# Side-chain changes in a nanobody against a Corynebacterium DUF1877 family protein

Target, the DUF1877 family protein: MGIRYYAYPLHPDHYEAAAKDPRPFLSDDPLGDAWGLVPNGDGTSTMGGKAVPPMLYLDKCWPHLQRLTTTPLGGHSPAHALFAGEPTMLDGGVGWEGFSKALSPAEMKVIAEDLKDATLFDDRDAFEPTVIEDMPSELHYAQHYLEKAKDFAQEMSDKGLGAVYLIA

Starting binder, a nanobody (VHH): EVQLVESGGGLVQAGGSLRLSCAASGSISEIYESRWYRQAPGKQRELVASIRGKTIIDYVDSVKGRFTISRDNAENTLYLQMNSLKPEDTAVYYCWDRLLTPSGEIYWGQGTQVTVSS

This is the structural model for those sequences.
């Protein structure tokens, strides 16, 4: 499953337009942004060849954050709005259409407040038994991106910005 | 070590109200999430309500609008206000806390009986 999550700051003046159609407010190359890709001119690219712009990149971790923000009875915490949605699978299973959405500055403020206390636990019953080093790596993967989401939401809240995100 | 003690159960007529309390004793870390479960005779234990922080609250459909979960963080006490009680609410009610620690330790209370007569 190669579906990844990307989010970008959204100036409040653009929120009404982005709420109707977020696509013009997203990057043309979100993966290139997240990985700092620079084309070499021969069909290859250099990773880390440019600075990453202001963005939130969650890699393939976004389903874990959807689950973190879902209550045990199936309701959603406010922070769920930052991770909500799923791509639409295309006929024949050969691809998907991305999901995108815009969030207002007010929504980002509520999301940031909710995320402050969000915590992942080492629930051994929720994972297959693995060697000890694999367990720390899996938890570090999810914790790494949770902290990125907290930092991004707090920055948007502090600056009075919304966000636009893409799951694709 | 944390101990959870429920109180407030008893016998009540249908339509009545009860308020359950779950007091945490011992060395108390900050609580991440709290829940109420119940188990009727011959049935599996079921989740009734959950609260995480002060605002992330959910209920099983059968109690929505009648039950209210809340937590007094200063007293480390979890509550379940039960209004408009029905005979089918008859069960042993258990509280459940998960600590805000890296291990996320979970504690259960011993249960309190609620009996709703018709």
């Amino acid at each position: 499953m190669g579906i990844r999550y990307y989010a970008y700051p959204l100036h409040p003046d653009h929120y009404e337009a982005a709420a109707k159609d977020p696509r013009p407010f997203l990057s043309d190359d979100p993966l290139g942004d997240a990985w700092g890709l620079v084309p070499n001119g021969d069909g290859t690219s250099t990773m880390g060849g440019k600075a990453v712009p202001p963005m939130l990149y969650l890699d393939k971790c976004w389903p874990h954050l959807q689950r973190l923000t879902t209550t045990p009875l199936g309701g959603h915490s406010p922070a769920h709005a930052l991770f909500a949605g799923e791509p639409t699978m295309l006929d024949g299973g050969v691809g998907w259409e991305g999901f995108s959405k815009a969030l207002s500055p007010a929504e980002m403020k509520v999301i940031a407040e909710d995320l402050k206390d969000a915590t992942l636990f080492d629930d051994r019953d929720a994972f297959e038994p693995t060697v000890i080093e694999d367990m720390p790596s899996e938890l570090h993967y999810a914790q790494h991106y949770l902290e990125k989401a907290k930092d991004f939401a707090q920055e948007m809240s502090d600056k009075g910005l919304g966000a636009v995100y893409l799951i694709a | 070590e944390v101990q959870l003690v429920e109180s407030g159960g008893g016998l009540v007529q249908a339509g009545g109200s009860l308020r359950l309390s779950c007091a945490a004793s011992g060395s108390i870390s900050e609580i991440y999430e709290s829940r109420w479960y119940r188990q009727a005779p011959g049935k599996q234990r079921e989740l009734v309500a959950s609260i995480r922080g002060k605002t992330i609250i959910d209920y099983v459909d059968s109690v929505k609008g009648r039950f209210t979960i809340s937590r007094d963080n200063a007293e480390n006490t979890l509550y379940l206000q039960m209004n408009s009680l029905k005979p089918e609410d008859t069960a042993v009610y258990y509280c459940w806390d998960r600590l805000l620690t890296p291990s996320g330790e979970i504690y259960w209370g011993q249960g309190t009986q609620v009996t709703v007569s018709s």

The site lay mostly in loops, with some helical residues, along two target stretches: Leu68 to Pro78 and Glu113 to Asp123. Binder residues Arg35, Leu47, Ser50, Arg52, Ile56 and Asp58 initially met the first stretch, while Tyr32, Arg98 and Leu100 met the second. Numbering is sequential along each chain and follows no antibody scheme.

All structures and outcomes came from computational prediction of the interface, not from measurement. Each step modified the best design so far, called the template.

Step 1. L100Q replaced a CDR3 leucine that rested against target Thr119. Relative to the template, predicted binding improved, and the change was kept. Gln100 hydrogen-bonded to Thr119, and binder Ile56 gained contact with target Pro78. An amide probably suited the polar threonine better than a hydrocarbon did.

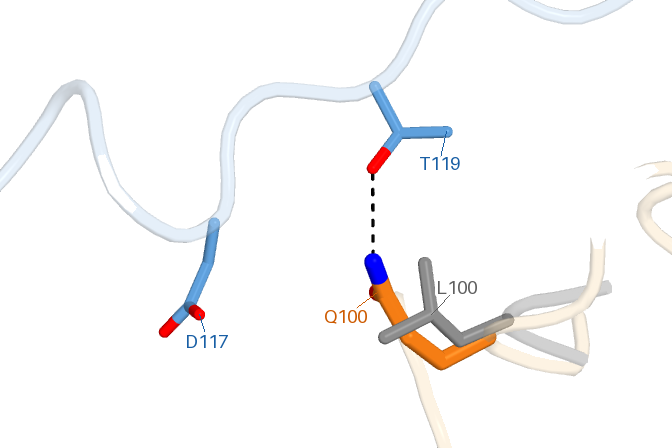
L100Q beside target Asp117 and Thr119, with the old side chain gray, the new one orange and target residues blue. Only one of the repeated predictions is pictured each time, with dashes for its possible hydrogen bonds; the description keeps to bonds found in a majority of the models.

Step 2. K54P changed a CDR2 lysine that had no lasting target contact. With it, the modelled binder appeared to bind less tightly, and the template was retained. Pro54 made no steady contact either, and binder Ile56 lost target Pro78. Proline restricts the backbone and may have shifted the loop.

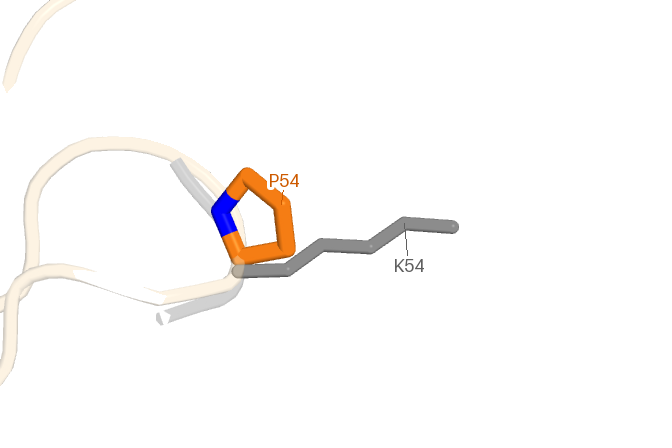
K54P, with no target residue near enough to draw.

Step 3. R35W replaced a CDR1 arginine lying against target Pro72. Against the template, it likely lost heavily on predicted binding and was discarded. No reliable bound arrangement emerged, possibly because the rigid indole could not fit where the flexible arginine had.

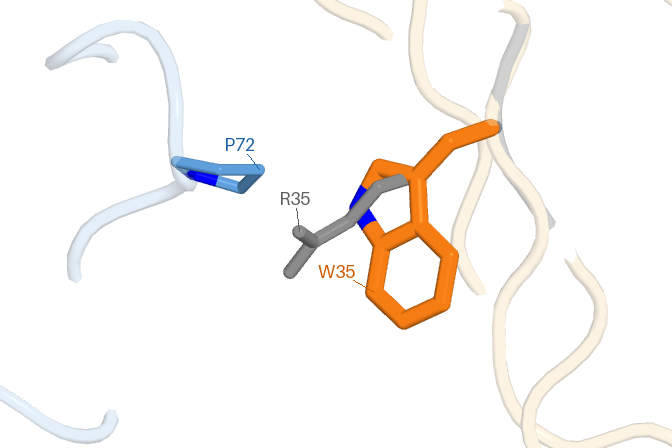
R35W overlaid on the template's pose, with target Pro72.

Step 4. Y32D, R35A and Y59R were made together. Binder Tyr32 had contacted target Thr119 and Phe121, Arg35 had met target Pro72, and Tyr59 had grazed target Leu73. Predicted binding deteriorated sharply, and the template stood. The variant could not be placed with confidence. Lost packing on both stretches was a plausible cause, but no single change could be blamed.

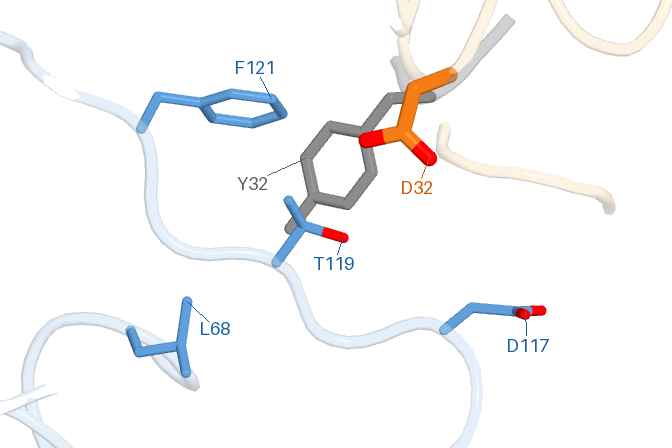
Y32D overlaid on the template's pose, with target Leu68, Asp117, Thr119 and Phe121.

Step 5. I56V shortened a CDR2 residue that sat against target Ser77 and Pro78. With this change, the modelled binder appeared to bind more tightly, and it became the template. Val56 kept only the Ser77 contact, while binder Arg52 gained a hydrogen bond to that serine. The smaller side chain may have made room for the arginine.

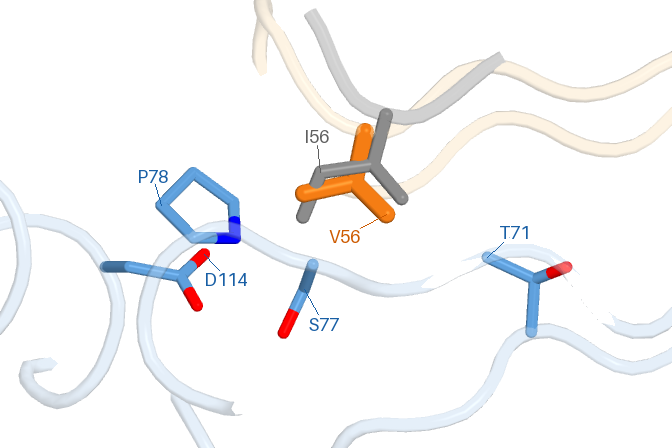
I56V with target Thr71, Ser77, Pro78 and Asp114.

Step 6. Y32V, R98W and P102E changed three residues around target Phe121. Binder Tyr32 had contacted target Ala118, Thr119 and Phe121 and hydrogen-bonded to the Thr119 backbone. Binder Arg98 had lain against Phe121 and formed a salt bridge with target Asp123, while Pro102 only brushed Phe121. The combination likely lost to the template by a wide margin on predicted binding and was dropped. Its placement was uncertain, perhaps because it removed a positive charge and added a negative one near an acidic stretch.

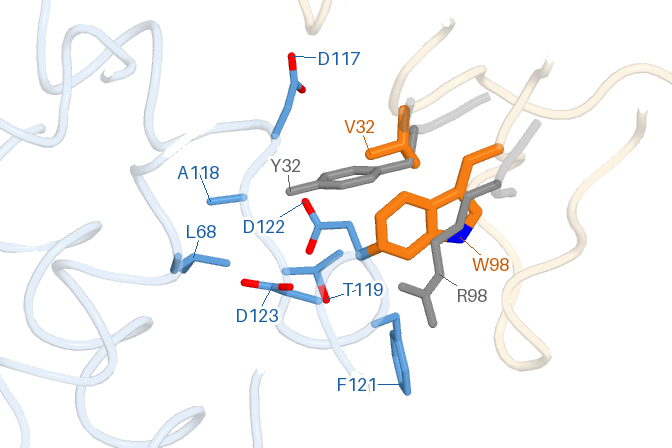
R98W and Y32V with target Leu68, Asp117, Ala118, Thr119, Phe121, Asp122 and Asp123.

Step 7. Y59F removed the hydroxyl from a CDR2 tyrosine in marginal contact with target Leu73. Relative to the template, computed binding deteriorated greatly, and Tyr59 was retained. No dependable complex was obtained. The tyrosine's faint target contact did not explain so large an effect.

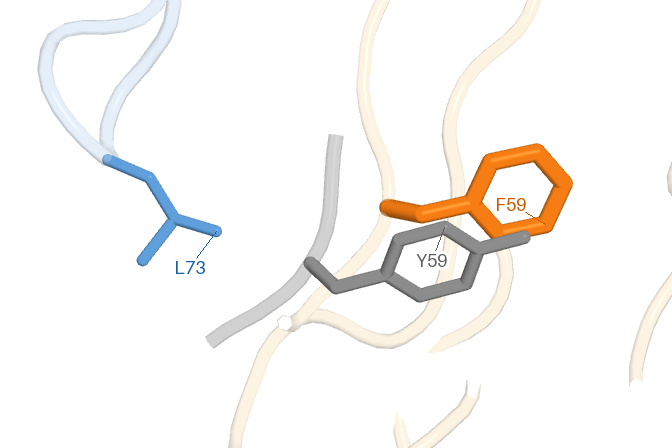
Y59F with target Leu73.

Step 8. R98G removed the CDR3 side chain that lay on target Phe121 and paired with Asp123. With glycine, the modelled binder appeared to bind far less tightly, and the change was rejected. Its position on the target was unresolved. The loss of packing and charge, and perhaps a looser loop, could account for this.

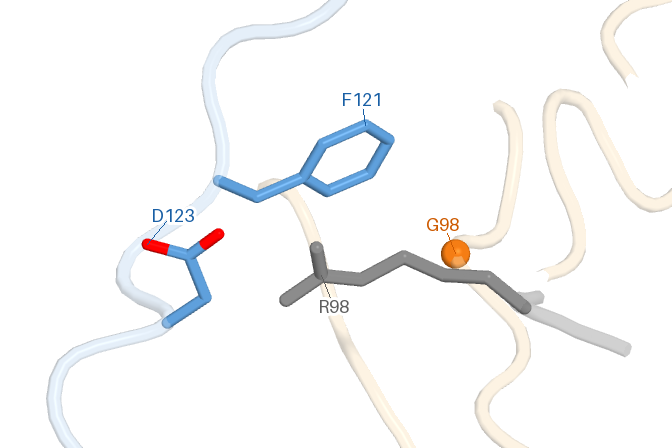
R98G with target Phe121 and Asp123.

Step 9. V56L enlarged the CDR2 residue touching target Ser77. Against the template, it likely lost badly on predicted binding, so valine stayed. Leu56 reached target Thr71 as well as Ser77, but binder Ser50 lost target Pro72 and binder Arg52 lost its bond to Ser77. Since the equally large isoleucine had allowed the Ser50 contact, leucine's different branching probably disturbed its neighbors.

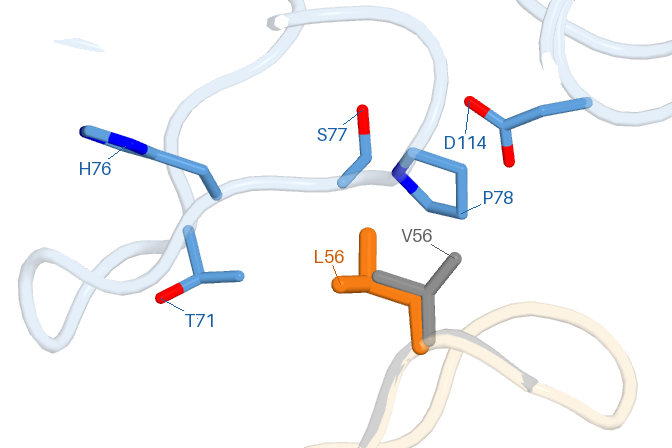
V56L with target Thr71, His76, Ser77, Pro78 and Asp114.

Step 10. R98I put a branched hydrocarbon in place of the arginine that engaged target Phe121 and Asp123. Predicted binding fell far below that of the template, which was kept. No trustworthy binding mode was found, suggesting that hydrophobic bulk could not replace arginine's reach and charge.

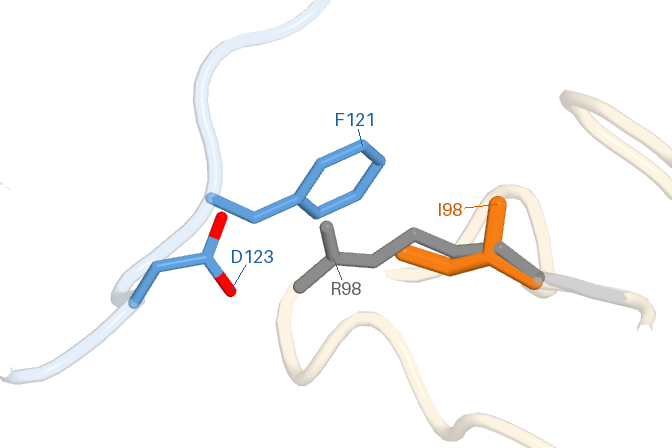
R98I overlaid on the template's pose, with target Phe121 and Asp123.

Step 11. R35F exchanged the CDR1 arginine on target Pro72 for phenylalanine. With it, the modelled binder appeared to bind much less tightly, and arginine was retained. The complex was again poorly defined. Aromatic rings often stack well on proline, but neither ring tried here seemed to fit.

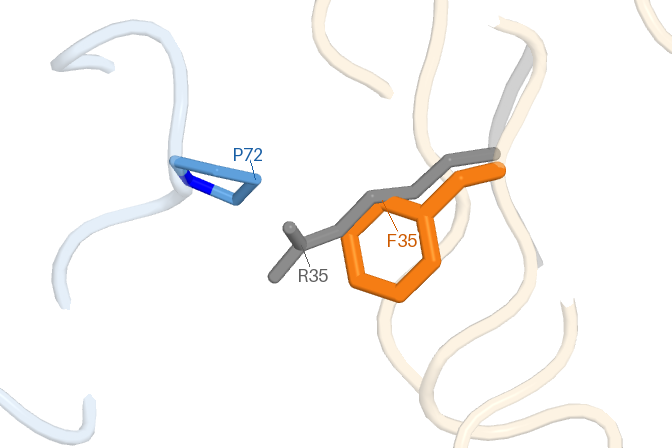
R35F overlaid on the template's pose, with target Pro72.

Step 12. I106T altered a CDR3 residue with no persistent target contact. It likely tied with the template on predicted binding and was not adopted. Thr106 also stayed off the target, which probably explained the tie, although binder Arg52 lost its hydrogen bond to target Ser77.

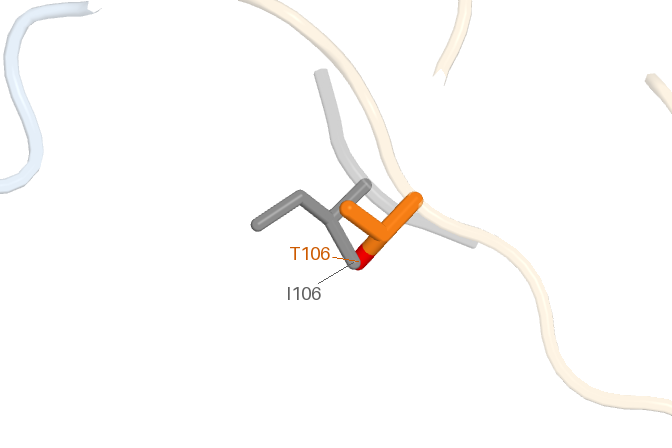
I106T, with no target residue near enough to draw.

Step 13. Y32L, R98F and P102V were combined. Binder Tyr32 had engaged target Ala118, Thr119 and Phe121, Arg98 had spanned target Phe121 and Asp123, and Pro102 had skimmed Phe121. Relative to the template, computed binding deteriorated severely, and the set was discarded. No new contacts could be assigned reliably. These nonpolar side chains could supply neither a hydrogen bond nor a salt bridge, which may have contributed.

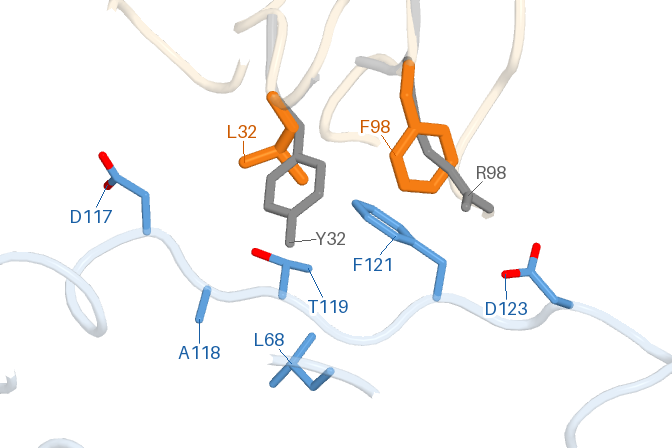
Y32L and R98F overlaid on the template's pose, with target Leu68, Asp117, Ala118, Thr119, Phe121 and Asp123.

Step 14. S103R replaced a CDR3 serine that scarcely reached target Phe121. With arginine, the modelled binder appeared to bind about as tightly, and the template was unchanged. Arg103 likewise only grazed Phe121, and its charge apparently found no partner.

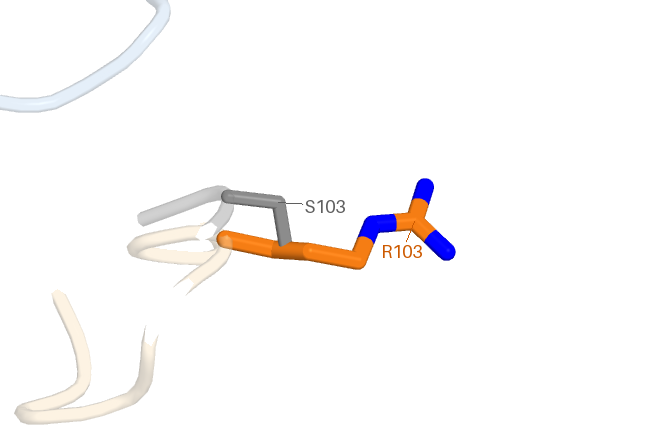
S103R, with no target residue near enough to draw.

Step 15. G53K and K54P in CDR2 were combined with T101N in CDR3. Binder Gly53 and Lys54 had made no stable target contact, and Thr101 had lightly touched target Phe121. Against the template, the set likely won on predicted binding, and all three changes were carried forward. Lys53 formed salt bridges with target Asp114 and Asp117, lay against Asp114 and hydrogen-bonded to its backbone. Binder Arg52 gained a salt bridge to Asp117 and lost its bond to target Ser77. Pro54 stayed off the target, and Asn101 remained marginal. Charge pairing by Lys53 was the likeliest reason, especially as K54P alone had been unfavorable in an earlier template, but no variant isolated it.

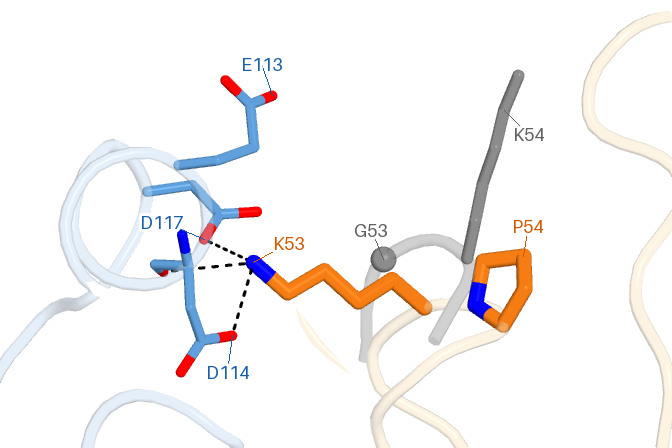
G53K and K54P with target Glu113, Asp114 and Asp117.

Step 16. S50F, R52I and R98S were made together. Binder Ser50 had contacted target Pro72, Arg52 had paired with target Asp114 and Asp117 and bonded to the Asp114 backbone, and Arg98 had engaged target Phe121 and Asp123. Relative to the template, predicted binding deteriorated steeply, and the set was dropped. No convincing complex emerged. Lost salt bridges and crowding at Pro72 were both possible causes.

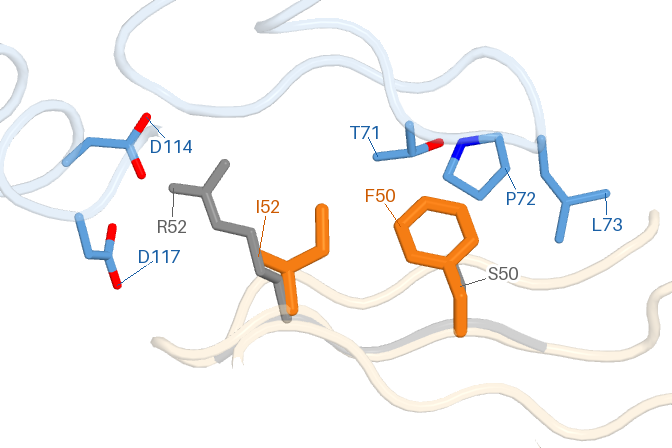
R52I and S50F overlaid on the template's pose, with target Thr71, Pro72, Leu73, Asp114 and Asp117.

The best design came from step 15 and carried G53K, K54P, I56V, L100Q and T101N. Its predicted binding was far better than that of the starting binder, and its interface was modelled with moderate confidence.

Final binder: EVQLVESGGGLVQAGGSLRLSCAASGSISEIYESRWYRQAPGKQRELVASIRKPTVIDYVDSVKGRFTISRDNAENTLYLQMNSLKPEDTAVYYCWDRLQNPSGEIYWGQGTQVTVSS

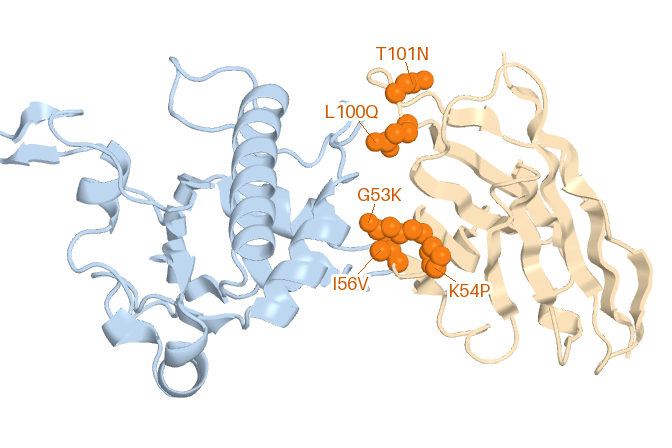
The final complex, with the target pale blue, the binder pale orange and side chains that differ from the start as orange spheres.

Overall, the predictions favored long, positively charged binder side chains within reach of the target's aspartates: Arg52 and Lys53 for Asp114 and Asp117, and Arg98 for Asp123 and the nearby Phe121 ring. At target Thr119, they favored a hydrogen-bonding glutamine at binder position 100. Binder Tyr32 supplied aromatic packing on Thr119 and Phe121, although it was never changed alone.

On the other stretch, the favored design held target Pro72 with binder Arg35, Ser50 and framework Leu47. Binder Asp58 hydrogen-bonded to target Thr71 and the Gly75 backbone, though, like Leu47, it was never varied. Beside target Ser77, a small, beta-branched valine was preferred at binder position 56.

The predictions argued against aromatic rings at binder position 35, leucine at 56, glycine or hydrophobic residues at 98, and removal of the Tyr59 hydroxyl. Proline at 54 was unfavorable on its own, and an unpaired positive charge at 103 brought no predicted gain.